The target is a Mub B2-like domain-containing protein from the Terrabacteria group.

Target sequence: MVKGSSDDLSFKVIYTKNAPTVTTETKTVNENIDYVFANGDKAADSHTAAVKFTRQVSTDAVTGEKTYGDWSADQSFDAVKSPNIKGYTLIKLKLISKWSRDLLMTYHSR

Starting binder sequence: LKSLSLDFEGILYDPDLEPDYDELAREIAKEIKKALGINVSVTFTPKSKKKGGPVPPRINILPN

This is the structural model for those sequences.
Amino acid sequence: MVKGSSDDLSFKVIYTKNAPTVTTETKTVNENIDYVFANGDKAADSHTAAVKFTRQVSTDAVTGEKTYGDWSADQSFDAVKSPNIKGYTLIKLKLISKWSRDLLMTYHSR
Amino acid sequence: LKSLSLDFEGILYDPDLEPDYDELAREIAKEIKKALGINVSVTFTPKSKKKGGPVPPRINILPN
């Protein structure tokens, strides 16, 4: 039995593309505040906090190409309780270090 | 980089000093963009005339 002419045995193969894989990417901003007097002496215990930005990452099931959602918005650190020290009512923040690696918290042992 | 640490000195100051939170906000936004690749604006909103500590920074994602 001849399998019909090769030019028109029409078979339709229908593929359904797998859904993309969705994962979440997170980036973190850590805050550390050491409270000091103007001369550098310690005035109060340190404050620490973190905020996280997240976005979705969608990976195409066929090509592996990634598409990125928007970063989450409207992050704020929690309110910081002021040290209660007579004659001082505002805290001026001075940024002293802004670099860390993924595995490093920049706290120094004291 | 997956994270950034911002280390601050919170300096208690005499009420006669004026804080420059606008400059600090710009510094923080710059470092977040540099380290994490995220465009943000940072706002310290001195809302009520209350004394008692720094206003928490608000970090807003910029669309572009």

All structures and binding changes described here are computed predictions, not measurements.

## Mutant 1: positions 36 and 58

Should Leu36Lys and Arg58Glu be adopted, the target is predicted to be held far more weakly. In the parent sequence, helix residue Leu36 rests against target Lys27, while Arg58 only grazes the target. The mutant cannot be placed reliably, so its contacts are unknown. Repulsion between the new lysine and Lys27 is one possible cause. Neither replacement is kept.

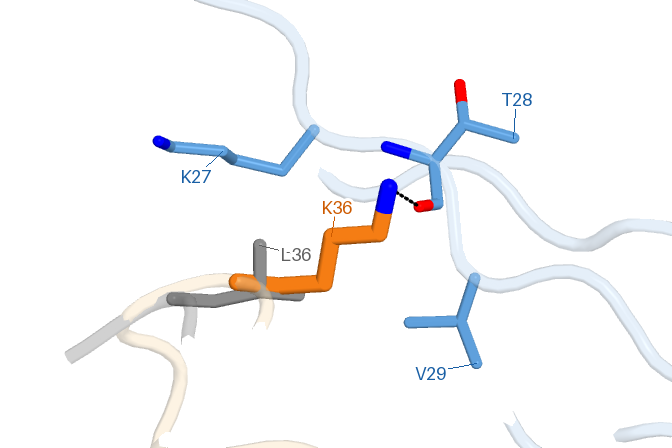
Leu36Lys near target Lys27, Thr28 and Val29, with the old side chain gray, the new one orange and target residues blue. The close-ups each come from a single predicted structure, whose polar contacts are dashed; the description keeps to bonds found in a majority of the models.

## Mutant 2: positions 10 and 62

On this prediction, Gly10Ala and Leu62Lys would make binding much stronger. Position 10, in the binder's first strand, keeps its backbone hydrogen bonds to target Asp34 and Val36, and its new methyl group meets target Tyr35. Alanine also generally suits a strand better than flexible glycine. In the third strand, Leu62 has no lasting contact, whereas Lys62 lies against target Asp74, a complementary charge. Either change could account for the gain, and this mutant becomes the parent sequence.

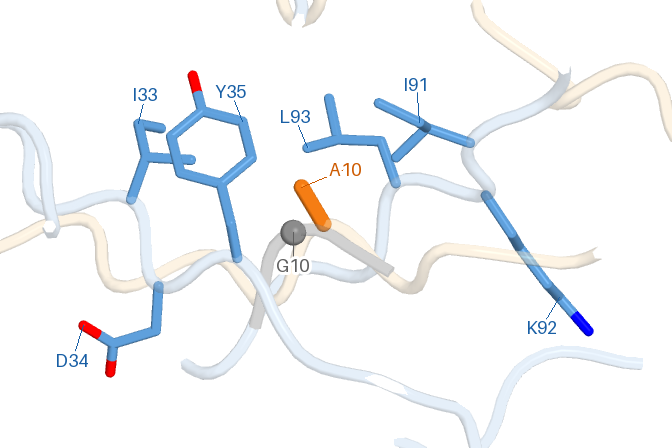
Gly10Ala among target Ile33, Asp34, Tyr35 and Leu93.

## Mutant 3: positions 10 and 12

In the Ala10Gly and Leu12Ile mutant, the binder's modelled hold on the target is weaker. Glycine gives up the side-chain contact with target Tyr35. Further along the strand, Ile12 retains target Phe37 and Tyr88 and picks up Leu90, but loses Tyr35, Ala43, Ile85 and Ile91. Thinner hydrophobic packing at either position may be responsible. The parent sequence stays.

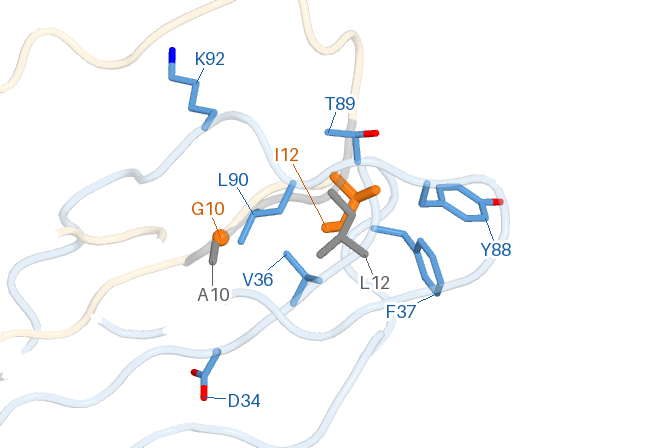
Leu12Ile and Ala10Gly with target Asp34, Val36, Phe37, Tyr88 and Leu90.

## Mutant 4: positions 10 and 63

Introduced into the binder, Ala10Met and Pro63His give a predicted affinity that is compromised. Met10 reaches target Ile33 and Leu93 as well as Tyr35. In the third strand, Pro63 touches target Phe53 and Trp71, but His63 keeps only Trp71. Methionine may crowd the paired strands, or the lost aromatic contact may outweigh its extra reach. Both replacements are dropped.

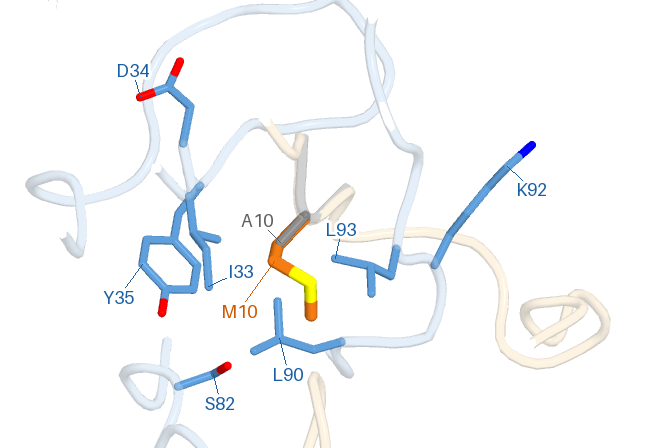
Ala10Met beside target Ile33, Tyr35 and Leu93.

## Mutant 5: positions 14 and 36

Following Asp14Ile and Leu36Asn, the binder is expected to bind the target less tightly. Loop position 14 stays peripheral, brushing target Ile91 instead of Tyr88. Asn36 still meets target Lys27, but a short polar amide is probably a poorer partner than leucine for the hydrocarbon stem of a lysine. The parent sequence is retained.

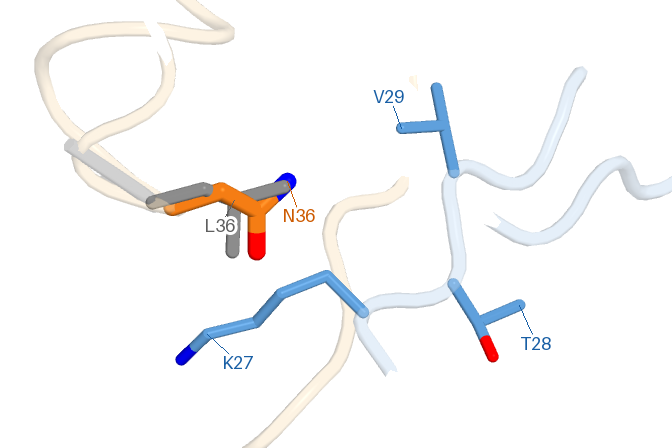
Leu36Asn next to target Lys27, Thr28 and Val29.

## Mutant 6: positions 1 and 36

Leu1Ile with Leu36Ile yields a binder predicted to grip the target about as firmly as the parent sequence. Ile1, at the tip of the chain, preserves a backbone hydrogen bond to target Lys27, and Ile36 lies against that lysine as leucine does. Together with the lysine and asparagine mutants, this suggests that position 36 prefers a hydrophobic side chain, with some freedom of shape. Neither replacement is carried forward.

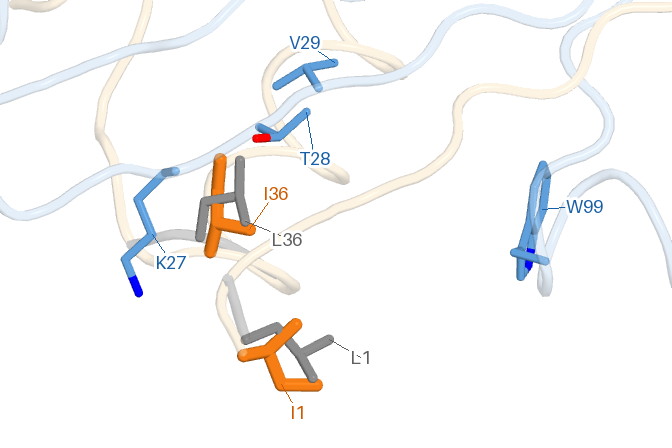
Leu36Ile and Leu1Ile with target Lys27, Thr28, Val29 and Trp99.

## Mutant 7: positions 2 and 6

Should Lys2Arg and Leu6Ala be adopted, the model has the target held about equally tightly. In the parent sequence, Lys2 pairs through its backbone with target Thr28, while strand residue Leu6 pairs with Asn30 and Asn32 and touches Val29 and Leu95. Both positions lose steady contact as the binder shifts. Helix residues Ile28 and Leu36 now meet target Leu95 and Val29 respectively, which may compensate. The parent sequence stands.

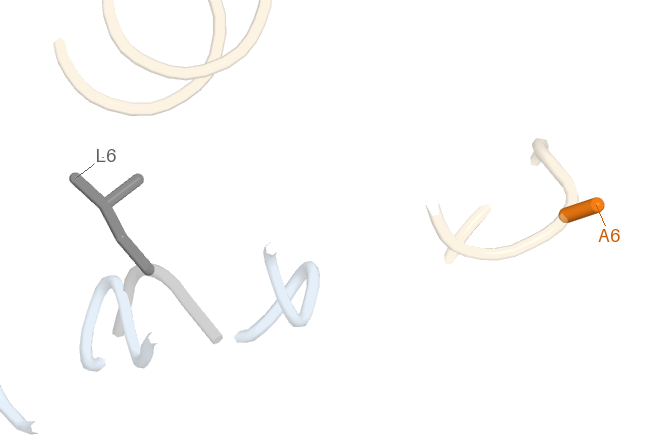
Leu6Ala, with the old binder laid onto the new pose and no target residue close enough to draw.

## Mutant 8: positions 28 and 55

On this prediction, Ile28Val and Val55Leu would leave binding essentially no different. Helix position 28 only skims target Leu95 with either side chain. Loop residue Leu55 keeps backbone hydrogen bonds to target Tyr35 and Val80 and adds one to Ser82, but loses valine's contact with Ile91 and Leu93. These changes may cancel out, and neither replacement is kept.

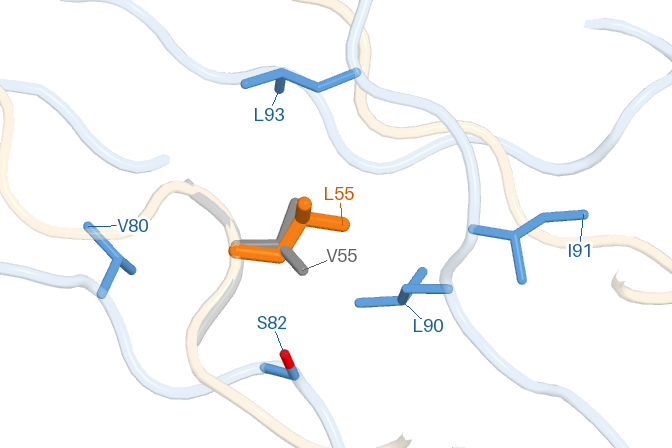
Val55Leu near target Val80, Ser82, Ile91 and Leu93.

## Mutant 9: positions 9 and 56

In the Glu9Asp and Pro56Val mutant, the binder's computed hold on the target is stronger. Strand residue Asp9 keeps its backbone pairing with target Lys94 and its contact with Ile96, and adds Val36, although it sits near the like charge of target Asp34. Loop residue Val56 retains target Ile33 and Val80 and also reaches Leu93. Fuller packing in this hydrophobic patch plausibly helps, but the two effects cannot be separated. This mutant becomes the parent sequence.

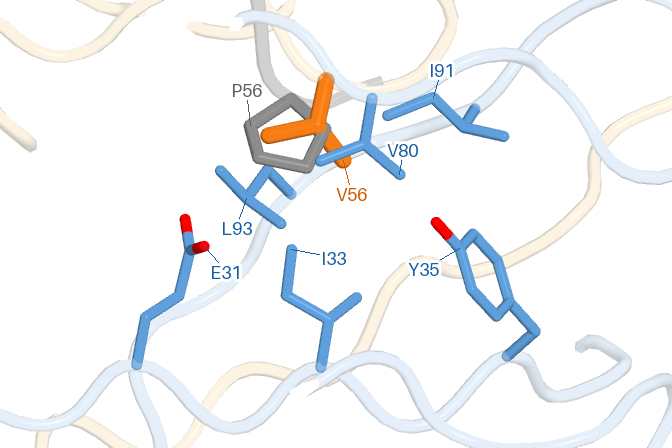
Pro56Val among target Ile33, Tyr35, Val80 and Leu93.

## Mutant 10: positions 3 and 4

Introduced into the first strand, Ser3Leu and Leu4Ala give a predicted affinity that is severely compromised. Yet position 3 still touches target Thr28, and position 4 still pairs with the backbone of Thr28 and Asn30. Elsewhere, binder Leu1 loses its hydrogen bond to target Lys27, and binder Ile38 leaves target Phe53. These modest changes do not explain so large a drop. Both replacements are discarded.

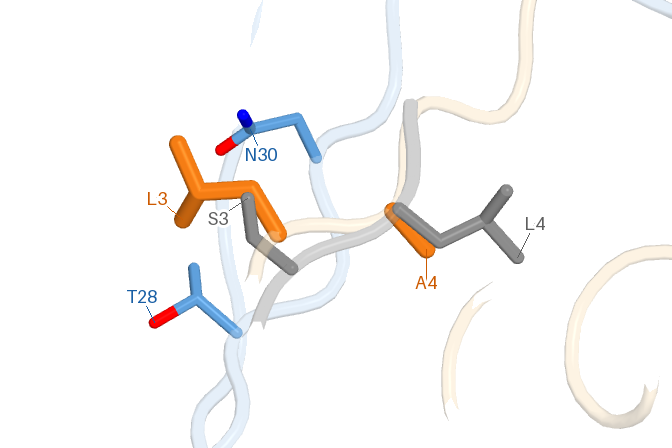
Leu4Ala and Ser3Leu opposite target Thr28 and Asn30.

## Mutant 11: positions 9 and 28

Following Asp9Met and Ile28Tyr, the binder is predicted to bind the target less tightly. Met9 removes the like-charge pairing with target Asp34 and keeps Val36, but loses Ile96 and the backbone bond to Lys94. Tyr28 only grazes target Ser97. The binder shifts, and its residues 6 to 8 lose contacts along target Leu93 to Ile96. Either bulkier side chain could be prying this edge apart. The parent sequence stays.

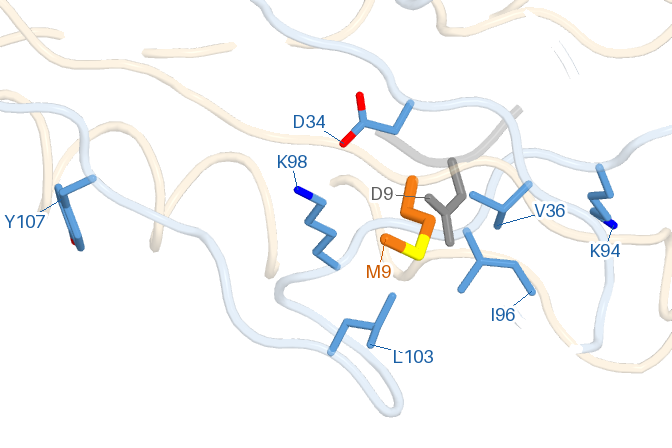
Asp9Met with target Asp34, Val36, Lys94 and Ile96.

## Mutant 12: positions 11 and 14

Ile11Lys with Asp14Leu yields a binder expected to grip the target less firmly than the parent sequence. Strand residue Ile11 touches target Val36, Ala38 and Lys94. Lys11 loses these contacts, although it keeps backbone pairing with target Lys92 and extends it to Ile91. A positive charge probably suits this partly greasy, lysine-flanked site poorly. Leu14, replacing an aspartate with no lasting contact, merely brushes target Ile91. Neither is kept.

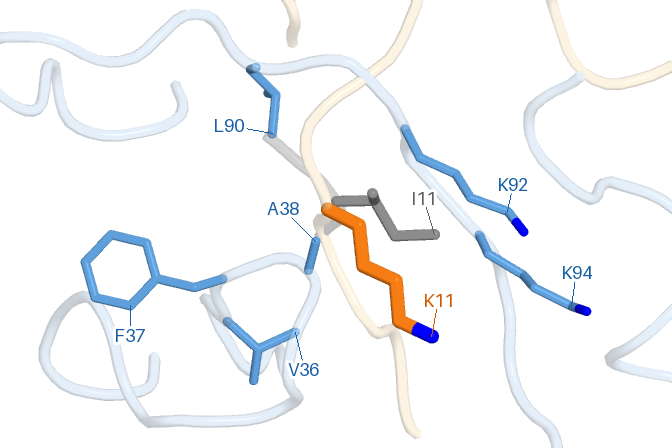
Ile11Lys near target Val36, Ala38, Lys92 and Lys94.

## Mutant 13: positions 1 and 8

Should Leu1Val and Phe8His be adopted, the target is expected to be held more weakly. Phe8 anchors the first strand, nestling against target Glu31, Ile33, Leu93, Lys94 and Leu95 while its backbone pairs with Asn32 and Asp34. His8 has only faint contact with Lys94 and Leu95, and Val1 loses the bond to target Lys27. The smaller, more polar ring at a largely hydrophobic site is the likelier cause. The parent sequence is retained.

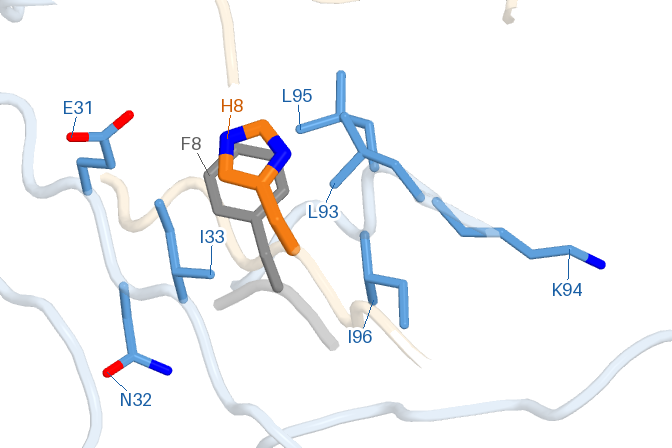
Phe8His among target Glu31, Ile33, Leu93 and Leu95.

## Mutant 14: positions 4 and 8

On this prediction, Leu4Met and Phe8Tyr would make binding weaker. Met4 keeps its backbone pairing and adds a contact with target Val29 and a further hydrogen bond to Asn30. Tyr8 preserves phenylalanine's contacts except for target Lys94. The contacts offer little explanation, though the hydroxyl may be costly to bury, which would fit the histidine result. Both replacements are dropped.

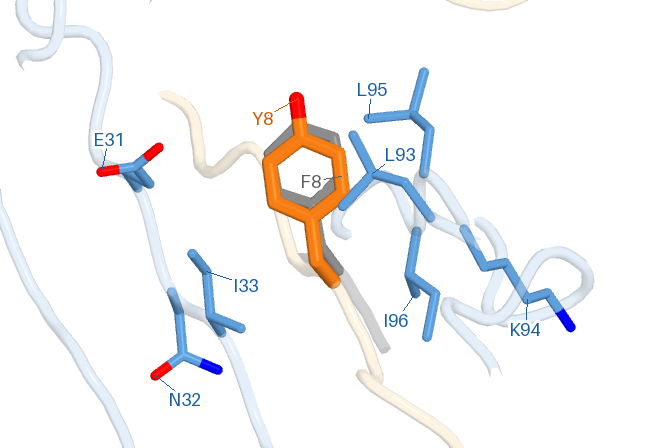
Phe8Tyr beside target Glu31, Ile33, Leu93, Lys94 and Leu95.

## Mutant 15: positions 24 and 54

In the Leu24Met and Pro54Ala mutant, the binder's predicted hold on the target is much weaker. In the parent sequence, helix residue Leu24 sits against target Leu93 and Leu95, while loop residue Pro54 hardly reaches Val80. The mutant has no trustworthy placement, so the cause is uncertain. Flexible methionine may fit the leucine patch less well, or alanine may loosen the loop. Neither is carried forward.

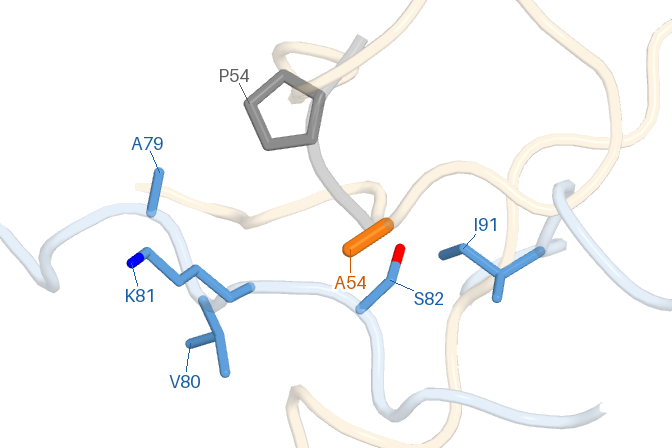
Pro54Ala laid onto the earlier design's pose, near target Val80, Lys81 and Ser82.

## Mutant 16: positions 12 and 54

Introduced into the binder, Leu12Pro and Pro54Tyr give a predicted affinity that is improved. Pro12 keeps its contacts with target Phe37, Ile85 and Tyr88, but loses the backbone bond to Val36, consistent with proline's lack of an amide hydrogen. Where Pro54 hardly engages, Tyr54 pairs with the backbone of target Ser82, lies against Tyr88 and Thr89, and hydrogen-bonds to their backbone. Its long ring and hydroxyl, which alanine lacks, plausibly drive the gain, though neither replacement is tested alone. This mutant becomes the parent sequence.

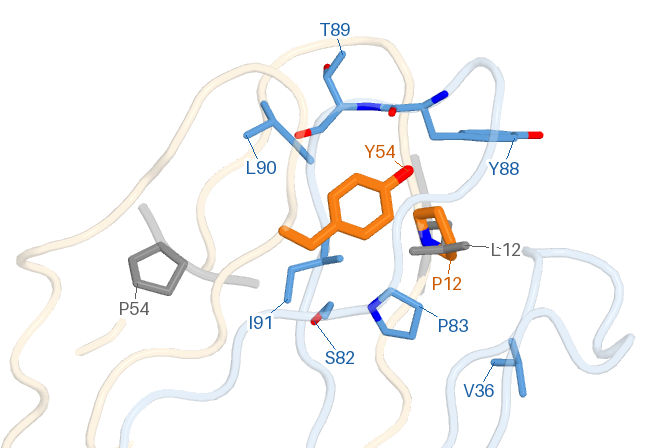
Leu12Pro and Pro54Tyr with target Val36, Ser82, Tyr88 and Thr89.

## Mutant 17: positions 53 and 63

Following Gly53Asn and Pro63Ala, the binder is predicted to bind the target far less tightly. In the parent sequence, loop residue Gly53 just skims target Thr89, and Pro63 rests against target Phe53 and Trp71. No dependable complex emerges for the mutant. The loop may need glycine's flexibility, or the aromatic pair may need proline's ring, as the histidine mutant also suggests. The parent sequence stands.

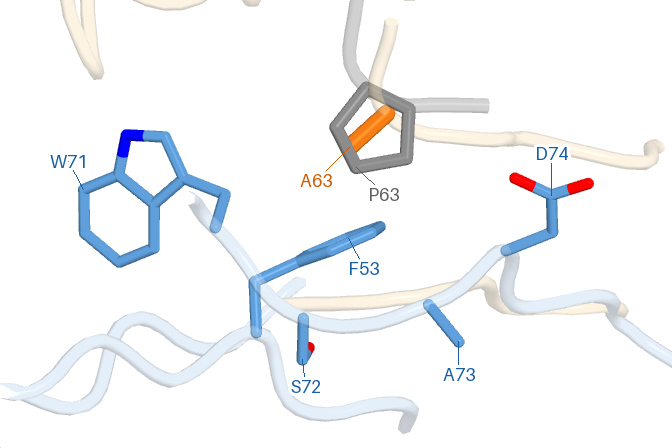
Pro63Ala laid onto the earlier design's pose, near target Phe53 and Trp71.

## The resulting design

The best design overall is mutant 16, carrying Glu9Asp, Gly10Ala, Leu12Pro, Pro54Tyr, Pro56Val and Leu62Lys. It has a confidently modelled interface and is predicted to bind far more strongly than the starting binder.

Final binder sequence: LKSLSLDFDAIPYDPDLEPDYDELAREIAKEIKKALGINVSVTFTPKSKKKGGYVVPRINIKPN

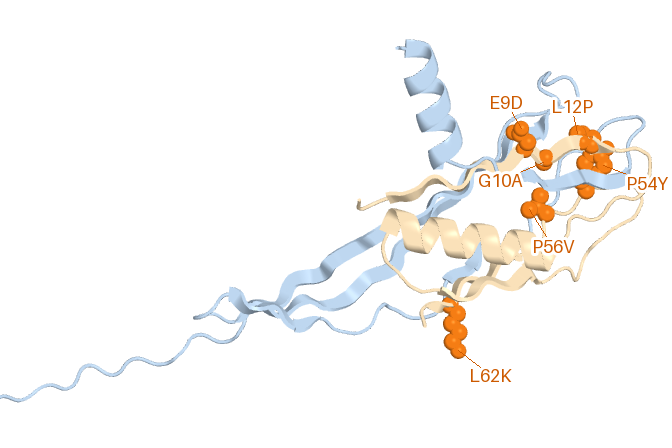
The whole final complex, with the target pale blue, the binder pale orange and side chains that differ from the start as orange spheres.

## What this target wants

The predictions favor a binder whose first strand pairs with two stretches of target backbone, Thr28 to Val36 and Leu90 to Ile96. Along that strand they favor phenylalanine at position 8, alanine at 10 against target Tyr35, and hydrophobic residues at 11 and 12, with proline accepted at 12. Aspartate is tolerated at 9 despite nearby target Asp34.

In the binder's helix, they favor leucine at 24 against target Leu93 and Leu95, a modest aliphatic residue at 28, and leucine or isoleucine at 36 beside target Lys27. The later loop does best with tyrosine at 54, reaching target Tyr88 and Thr89, and valine at 56 against target Ile33 and Leu93. The third strand pairs with target Gln75 and Phe77 through binder Ile61 and Ile59, with lysine favored at 62 near target Asp74 and proline at 63 against target Phe53 and Trp71.

The predictions argue against more polar rings at binder position 8, lysine at 11, polar or charged residues at 36, bulkier side chains at 9, 10 and 28, and hydrophobic replacements at 14. They also favor leaving binder Ser3, Leu4 and Gly53 alone. Every mutant changes a pair of residues, so each single-position preference remains an inference.